# A nanobody against a Mucilaginibacter lipocalin

The surface covered by this nanobody lay across several strands and the adjoining loops of a lipocalin family protein from Mucilaginibacter. It mixed aliphatic, aromatic and sulfur-containing side chains with polar groups. The structures, and the binding verdicts drawn from them, were computed rather than measured.

Target sequence: MKYLIFTLLTAMIIEVSACKKNNHEVIANTTLTGKWKLARNKISSGGPMYWVKAANTTNVLFNNDSTLGGTTFPDFKQYTIKDSVTLTLTDDDKTQYQNYRYEIKGDSLNMSLSGPIICIEGCIMQFIKD

Starting nanobody: QVQLQESGGGLVQPGGSLRLSCAASGSGSKILRMGWYRQAPGKQREQVATIYNRDYTAYADSVKGRFTISRDNAKNTVYLQMNSLKPEDTAVYYCNALYLDPDRAFGSSWGQGTQVTVSS

The predicted pose of the binder on its target:
Amino acid sequence: MKYLIFTLLTAMIIEVSACKKNNHEVIANTTLTGKWKLARNKISSGGPMYWVKAANTTNVLFNNDSTLGGTTFPDFKQYTIKDSVTLTLTDDDKTQYQNYRYEIKGDSLNMSLSGPIICIEGCIMQFIKD
Amino acid sequence: QVQLQESGGGLVQPGGSLRLSCAASGSGSKILRMGWYRQAPGKQREQVATIYNRDYTAYADSVKGRFTISRDNAKNTVYLQMNSLKPEDTAVYYCNALYLDPDRAFGSSWGQGTQVTVSS
């Protein structure tokens, strides 16, 4: 994936420009915004995938101003909705980022790593709307 | 939380070799994969080599055939053997681990970085 970092940089620049140019699209998905409690993680230890319950105290807050709160992602302070299935989390300086594939069904949010850090088997976080 | 400690960086001439080490520690965490990334001045951090469960490995195209990642499971340590080093390999090299914290979600930890400089 030799172009992954370069492509993500270009996409971030385009997304920022698009959001700045069209203020109506900068507003995050209102279904996503708010506080979510981590319920369980789906993992593999080299065999079939299985669910592991999470501790009660882990959460994430997606603020309307695109800032990120809570305890799940301590290295990231901002998020961008890249498209209907991808979130990009970034640090304050936008020097580190991580994409997550996301899916919302009712009060349930699934997130999984989608680059540059990937997990070949499992690694799905399931959150419930708080 | 997983803590990572890198070592082994330094100054080396083109064509030389270095071996980086990354020791992982952390009570109760299950490490799912470890890897090496690098960041040259003015550039974004890029993947170099990753080792997964069952010793599956992945490498950046620019280092294939020259770099080898390996693991000592007894020491929770990964190594990056870097051979045939070129000036363009000059960067800060970071160890990264993806892990499951028994009390939290998936976590990712970075080491402090170790400088590798390839110059004549």
């Amino acid at each position: 994936m030799k172009y992954l970092i370069f492509t993500l940089l270009t996409a971030m620049i385009i997304e920022v420009s698009a959001c700045k140019k069209n203020n109506h699209e900068v507003i995050a998905n209102t279904t996503l915004t708010g506080k979510w409690k981590l319920a369980r993680n789906k993992i593999s230890s080299g065999g079939p995938m299985y669910w592991v319950k999470a501790a009660n105290t882990t959460n994430v807050l997606f603020n309307n101003d695109s800032t990120l709160g809570g305890t799940t992602f301590p290295d990231f302070k901002q998020y961008t909705i890249k498209d209907s299935v991808t979130l990009t989390l970034t640090d304050d300086d936008k020097t580190q980022y991580q994409n997550y594939r996301y899916e919302i069904k009712g009060d349930s949010l699934n997130m999984s790593l989608s680059g540059p850090i990937i997990c070949i088997e499992g690694c799905i976080m399931q959150f419930i709307k708080d | 939380q997983v803590q990572l400690q890198e070592s082994g960086g330094g100054l080396v001439q083109p064509g030389g070799s270095l071996r980086l080490s990354c020791a992982a520690s952390g009570s109760g965490s299950k490490i799912l994969r470890m890897g090496w990334y690098r960041q040259a001045p003015g550039k974004q951090r890029e993947q170099v080599a990753t080792i997964y469960n069952r010793d599956y490995t992945a490498y950046a195209d620019s280092v294939k055939g020259r770099f080898t990642i390996s693991r000592d499971n007894a020491k929770n340590t990964v190594y990056l053997q870097m051979n045939s080093l070129k000036p363009e390999d000059t960067a800060v090299y970071y160890c990264n681990a993806l892990y499951l914290d028994p009390d939290r979600a998936f976590g990712s930890s970075w080491g402090q970085g170790t400088q590798v400089t390839v110059s004549s």

Residues are numbered sequentially along each chain, not by an antibody scheme. Each trial was made on the best design so far, called the parent sequence.

## 1. Lys30→Thr

The binder was changed by Lys30→Thr in CDR1, with no net effect on predicted binding. Lysine had hydrogen-bonded to target Ser45 and Tyr50, whereas the shorter threonine found no lasting partner. Those bonds apparently contributed little, as is common when water competes for polar groups. The parent sequence stayed unchanged.

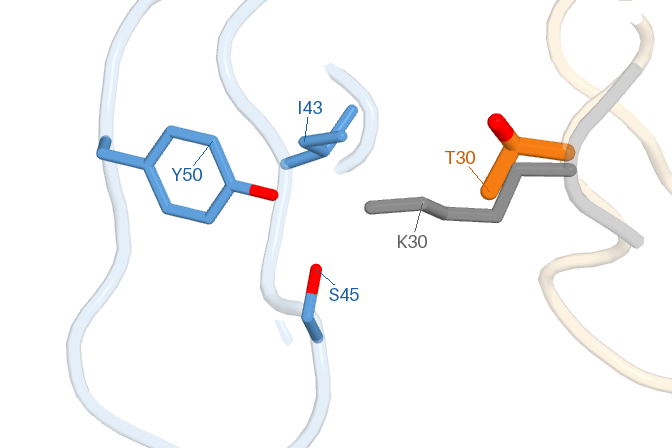
Lys30→Thr, with the old side chain gray, the new one orange, and target Ile43, Ser45 and Tyr50 blue. These views use one predicted model apiece and draw its polar contacts as dashes; the text counts only contacts that most of the models share.

## 2. Tyr52→Ser and Ala105→Lys

Tyr52→Ser in CDR2 and Ala105→Lys in CDR3 together sent predicted binding down. Tyrosine had rested against target Ile120, and alanine against Leu38 and Met125, but the variant could not be placed reliably. A long, charged lysine may have suited those nonpolar neighbors poorly, although either mutation could have been responsible. Both were dropped.

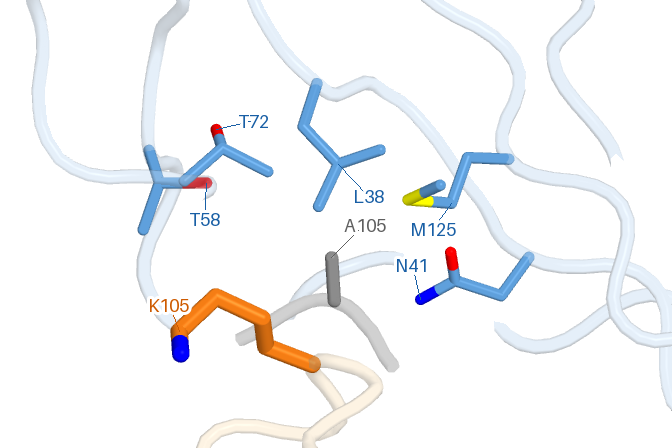
Ala105→Lys with target Leu38, Asn41, Thr58, Thr72 and Met125.

## 3. Leu100→Tyr

In the model, Leu100→Tyr in CDR3 appeared to leave the nanobody worse at binding. Leucine had lain against target strand residues Asn41 and Ile43. The tyrosine variant had no dependable binding geometry, so crowding by the larger, rigid ring was only a possible explanation. Leucine was retained.

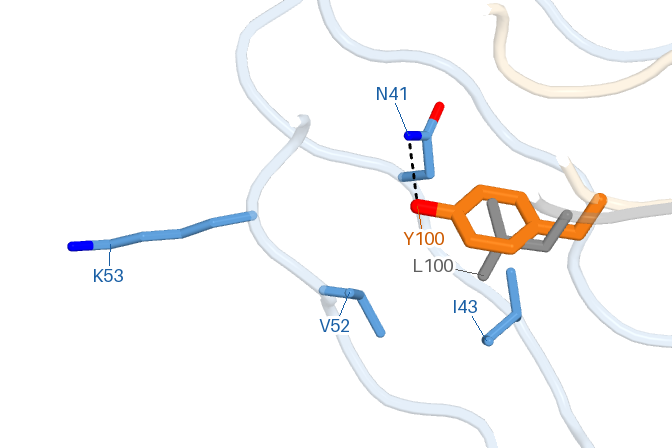
Leu100→Tyr with target Asn41, Ile43, Val52 and Lys53.

## 4. Leu98→Met

Relative to the parent sequence, Leu98→Met in CDR3 seemed to disfavor the modelled complex. Leucine had fitted against target Leu113 and Cys119; with methionine, the binder's placement became uncertain. Both side chains are hydrophobic, which suggested that leucine's compact, branched shape mattered. The mutation was discarded.

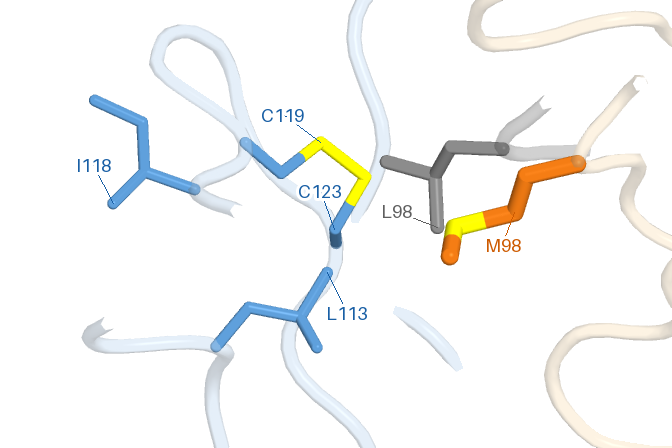
Leu98→Met with target Leu113, Ile118, Cys119 and Cys123.

## 5. Arg33→Glu

With Arg33→Glu in CDR1, the nanobody was expected to outbind the parent sequence. Arginine had hydrogen-bonded to the backbone of target Ile118, while glutamate settled against Cys119. A shorter or acidic side chain may have suited this loop better, though the contacts alone did not explain the gain. Glu33 was carried forward.

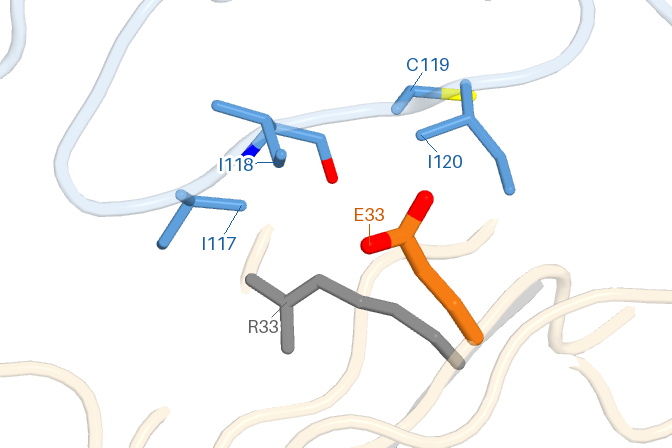
Arg33→Glu with target Ile117, Ile118, Cys119 and Ile120.

## 6. Phe106→Asp

The binder was changed by Phe106→Asp in CDR3, and a severe impairment of predicted binding followed. The ring had covered target Asn41, Ile43, Cys123 and Met125, and no trustworthy arrangement emerged for the variant. Aspartate probably left this largely nonpolar patch unfilled while bringing a charge that is costly to bury. Phenylalanine stayed.

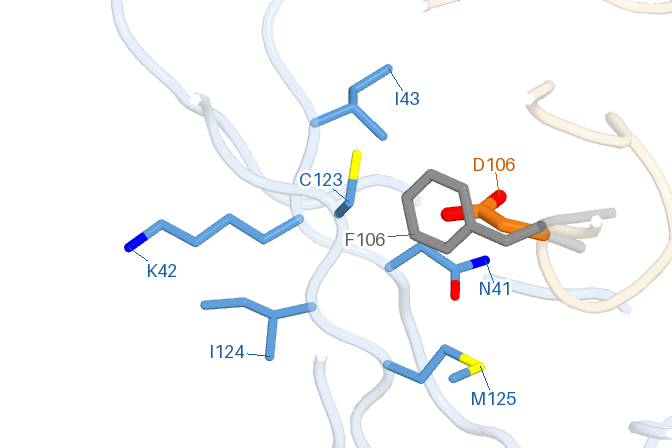
Phe106→Asp, laid onto the earlier design's pose, with target Asn41, Ile43, Cys123 and Met125.

## 7. Tyr52→Asn

Tyr52→Asn in CDR2 sent predicted binding sharply up. Tyrosine's contact with target Ile120 gave way to a hydrogen bond from asparagine to Glu121. Binder Glu33 now lay against Ile120 and bonded to its backbone, and framework Gln44 gained a hydrogen bond to target Tyr97. The smaller amide may have let the binder seat more closely while offering a donor to the target's carboxylate. Asn52 joined the parent sequence.

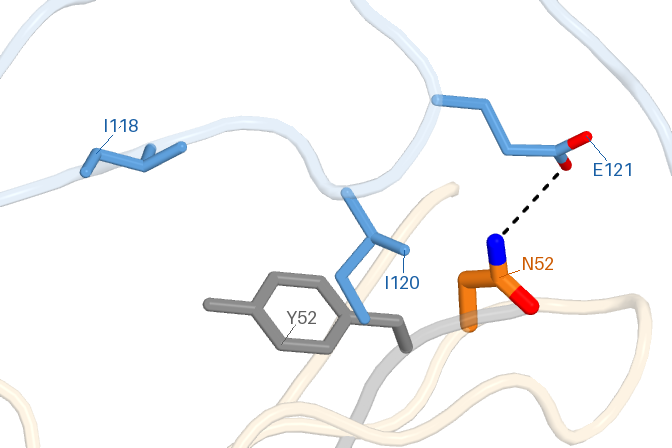
Tyr52→Asn with target Ile118, Ile120 and Glu121.

## 8. Lys30→Asn and Ser108→Arg

Relative to the parent sequence, Lys30→Asn in CDR1 with Ser108→Arg in CDR3 seemed to strongly disfavor the modelled complex. Asparagine lost lysine's hydrogen bond to target Ser45 and only grazed that residue and Ile43. Arginine pressed against target Ile117, which serine had scarcely reached. The earlier tolerance of threonine at position 30 cast suspicion on this bulky charge beside a hydrophobic residue, but neither mutation was tested alone. Neither was kept.

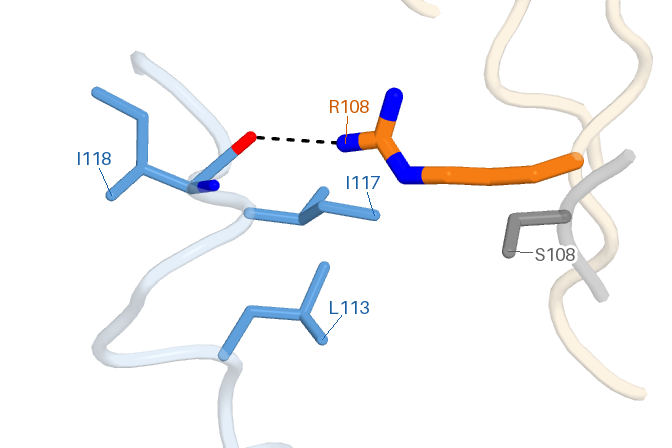
Ser108→Arg with target Leu113, Ile117 and Ile118.

## 9. Ser108→Thr

In the model, Ser108→Thr appeared to leave the nanobody no better or worse at binding. Threonine, with its extra methyl group, made fuller contact with target Ile117. However, binder Lys30 no longer leaned on target Ser45, nor binder Leu100 on target Val52, and these changes may have cancelled out. Serine remained.

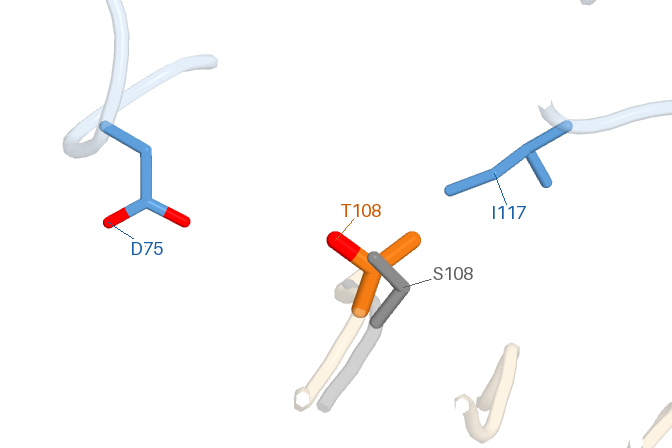
Ser108→Thr with target Asp75 and Ile117.

## 10. Asn96→Gln

With Asn96→Gln in CDR3, predicted binding tracked that of the parent sequence closely. Either amide only brushed target Ile117, so the extra length seemed to offer little. A new contact between binder Asn52 and target Ile120 brought no evident benefit, and the mutation was not adopted.

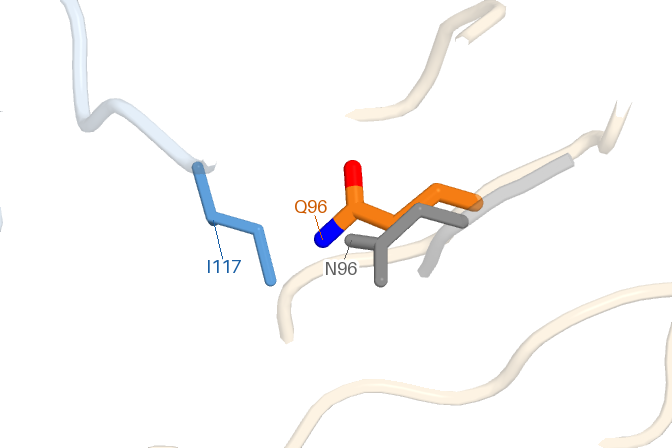
Asn96→Gln with target Ile117.

## 11. Arg104→Asn

The binder was changed by Arg104→Asn in CDR3, and predicted binding was enhanced. Arginine had merely skimmed target Leu38 and Asn41. Asparagine hydrogen-bonded through its own backbone to Asn41, nestled against target Val52 and bonded to the backbone of Lys53. A short amide plausibly matched this stretch of strand better than a long, mobile cation.

Elsewhere, binder Leu98 shifted from target Cys119 to Ile117, and binder Asp103 and Ala105 reached target Ala55 and Thr58, respectively. Binder Lys30 and Leu100 lost their packing against target Ser45 and Val52. Asn104 was carried forward.

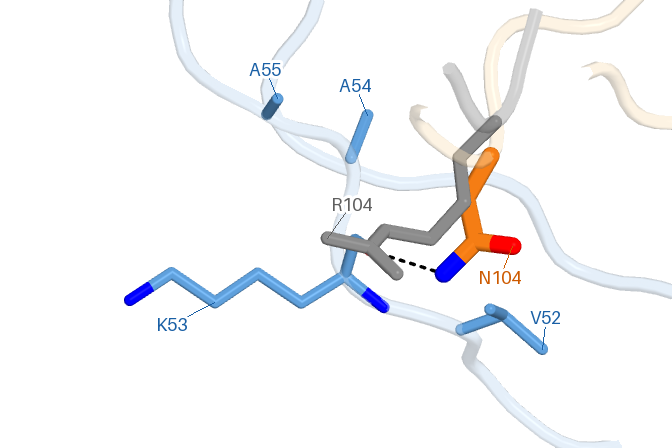
Arg104→Asn with target Val52, Lys53, Ala54 and Ala55.

## 12. Arg54→Gly and Gly107→Arg

Arg54→Gly in CDR2 and Gly107→Arg in CDR3 together moved predicted binding up. Position 54 gave up a salt bridge to target Glu121 and most of its contact with Ser45 and Gly46. Position 107, previously unengaged, now lay along target Thr72 and hydrogen-bonded to the backbones of Thr71 and Thr72. Binder Tyr56 moved from target Ile120 to Gly46, and binder Asp103 gained a hydrogen bond to target Thr57.

Arginine's reach to another loop may have outweighed the lost salt bridge, but the trial did not separate the mutations. Both entered the parent sequence.

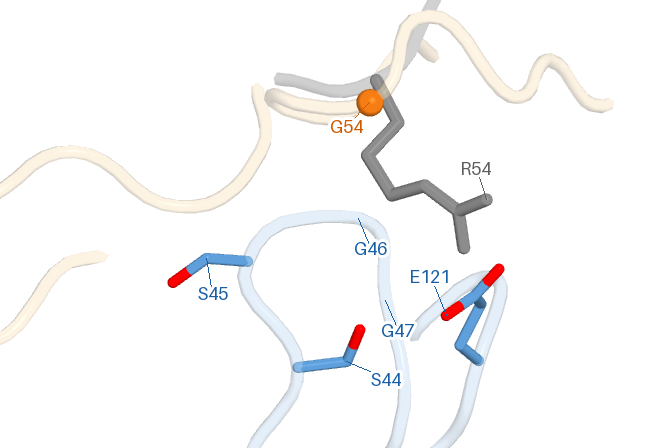
Arg54→Gly with target Ser45, Gly46 and Glu121.

## 13. Arg107→Tyr

In the model, Arg107→Tyr appeared to make binding neither stronger nor weaker. Tyrosine lacked arginine's hydrogen bonds to the target backbone but rested on Thr72 and Pro74. Aromatic rings often pair well with proline, which may have compensated. Arginine was retained.

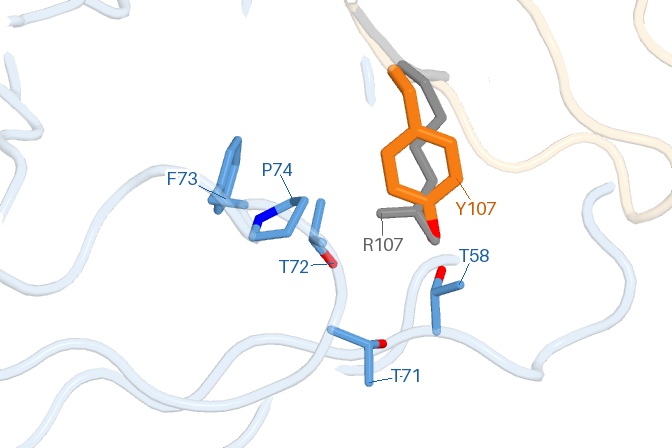
Arg107→Tyr with target Thr71, Thr72, Phe73 and Pro74.

## 14. Glu33→Asp

Relative to the parent sequence, Glu33→Asp in CDR1 seemed to leave predicted complex formation unaffected. The shorter acid stopped packing against target Ile120 but kept the bond to its backbone and the contact with Cys119, which perhaps sufficed. Binder Lys30 gained contact with target Ile43 and a hydrogen bond to Ser45, and framework Tyr37 bonded to the target Ile118 backbone, while binder Tyr56 lost target Gly46. Glutamate stayed.

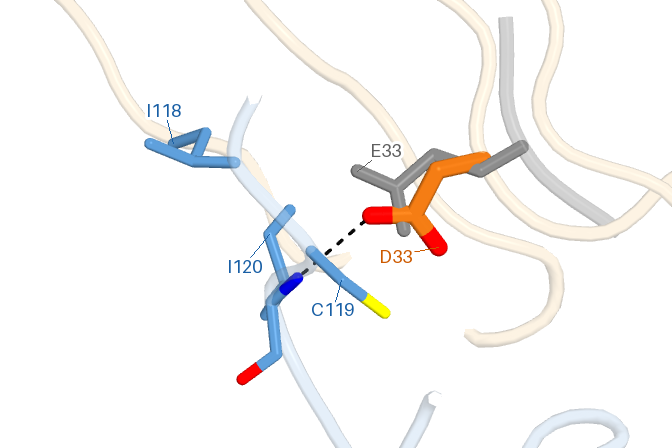
Glu33→Asp with target Ile118, Cys119 and Ile120.

## 15. Thr50→Ser

With Thr50→Ser in CDR2, the nanobody was expected to bind much like the parent sequence. Serine sat against target Ile120, which threonine had only just reached. This small adjustment brought no clear advantage and was not kept.

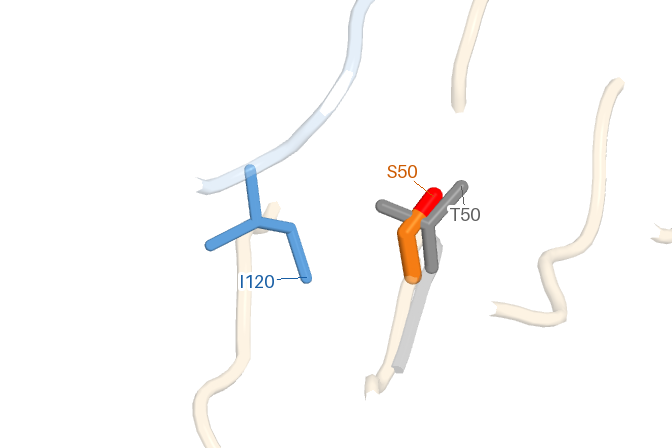
Thr50→Ser with target Ile120.

## The final design and the target's preferences

The best design came from trial 12 and carried Arg33→Glu, Tyr52→Asn, Arg54→Gly, Arg104→Asn and Gly107→Arg. It was predicted to bind far better than the starting nanobody, and its interface was modelled with confidence.

Final sequence: QVQLQESGGGLVQPGGSLRLSCAASGSGSKILEMGWYRQAPGKQREQVATINNGDYTAYADSVKGRFTISRDNAKNTVYLQMNSLKPEDTAVYYCNALYLDPDNAFRSSWGQGTQVTVSS

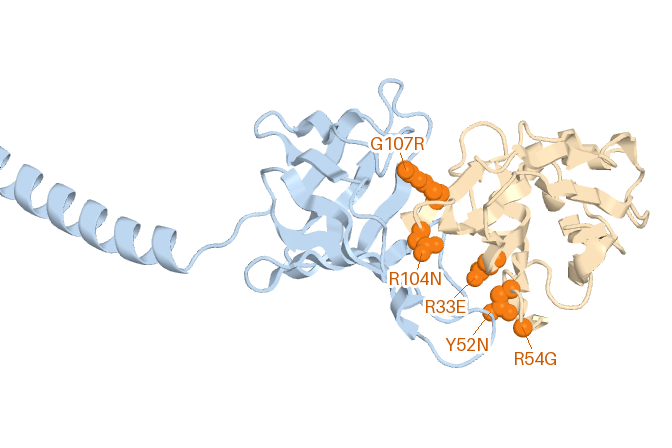
The final complex, with the target pale blue, the binder pale orange and side chains that differ from the start as orange spheres.

The predictions favored a hydrophobic center in CDR3: Phe106 against target Ile43, Leu113, Cys123 and Met125, Leu98 against target Leu113 and Ile117, and Leu100 against target Ile43.

Around that center they favored polar side chains, several of which engaged the target's backbone. Binder position 33 accepted either acid beside target Cys119 and Ile120. Asparagine suited position 104, beside target Val52 and Lys53, and position 52, where it first bonded to target Glu121 and finally rested on Ile120. With glycine at 54, either arginine or tyrosine at 107 served at the target's Thr72 loop. Conservative mutations at binder positions 50, 96 and 108 made little difference.

The predictions disfavored aspartate at 106, and even methionine at 98 or tyrosine at 100. Less certainly, because the evidence came from paired mutations, they argued against long cationic side chains at 105 and 108, beside nonpolar target residues.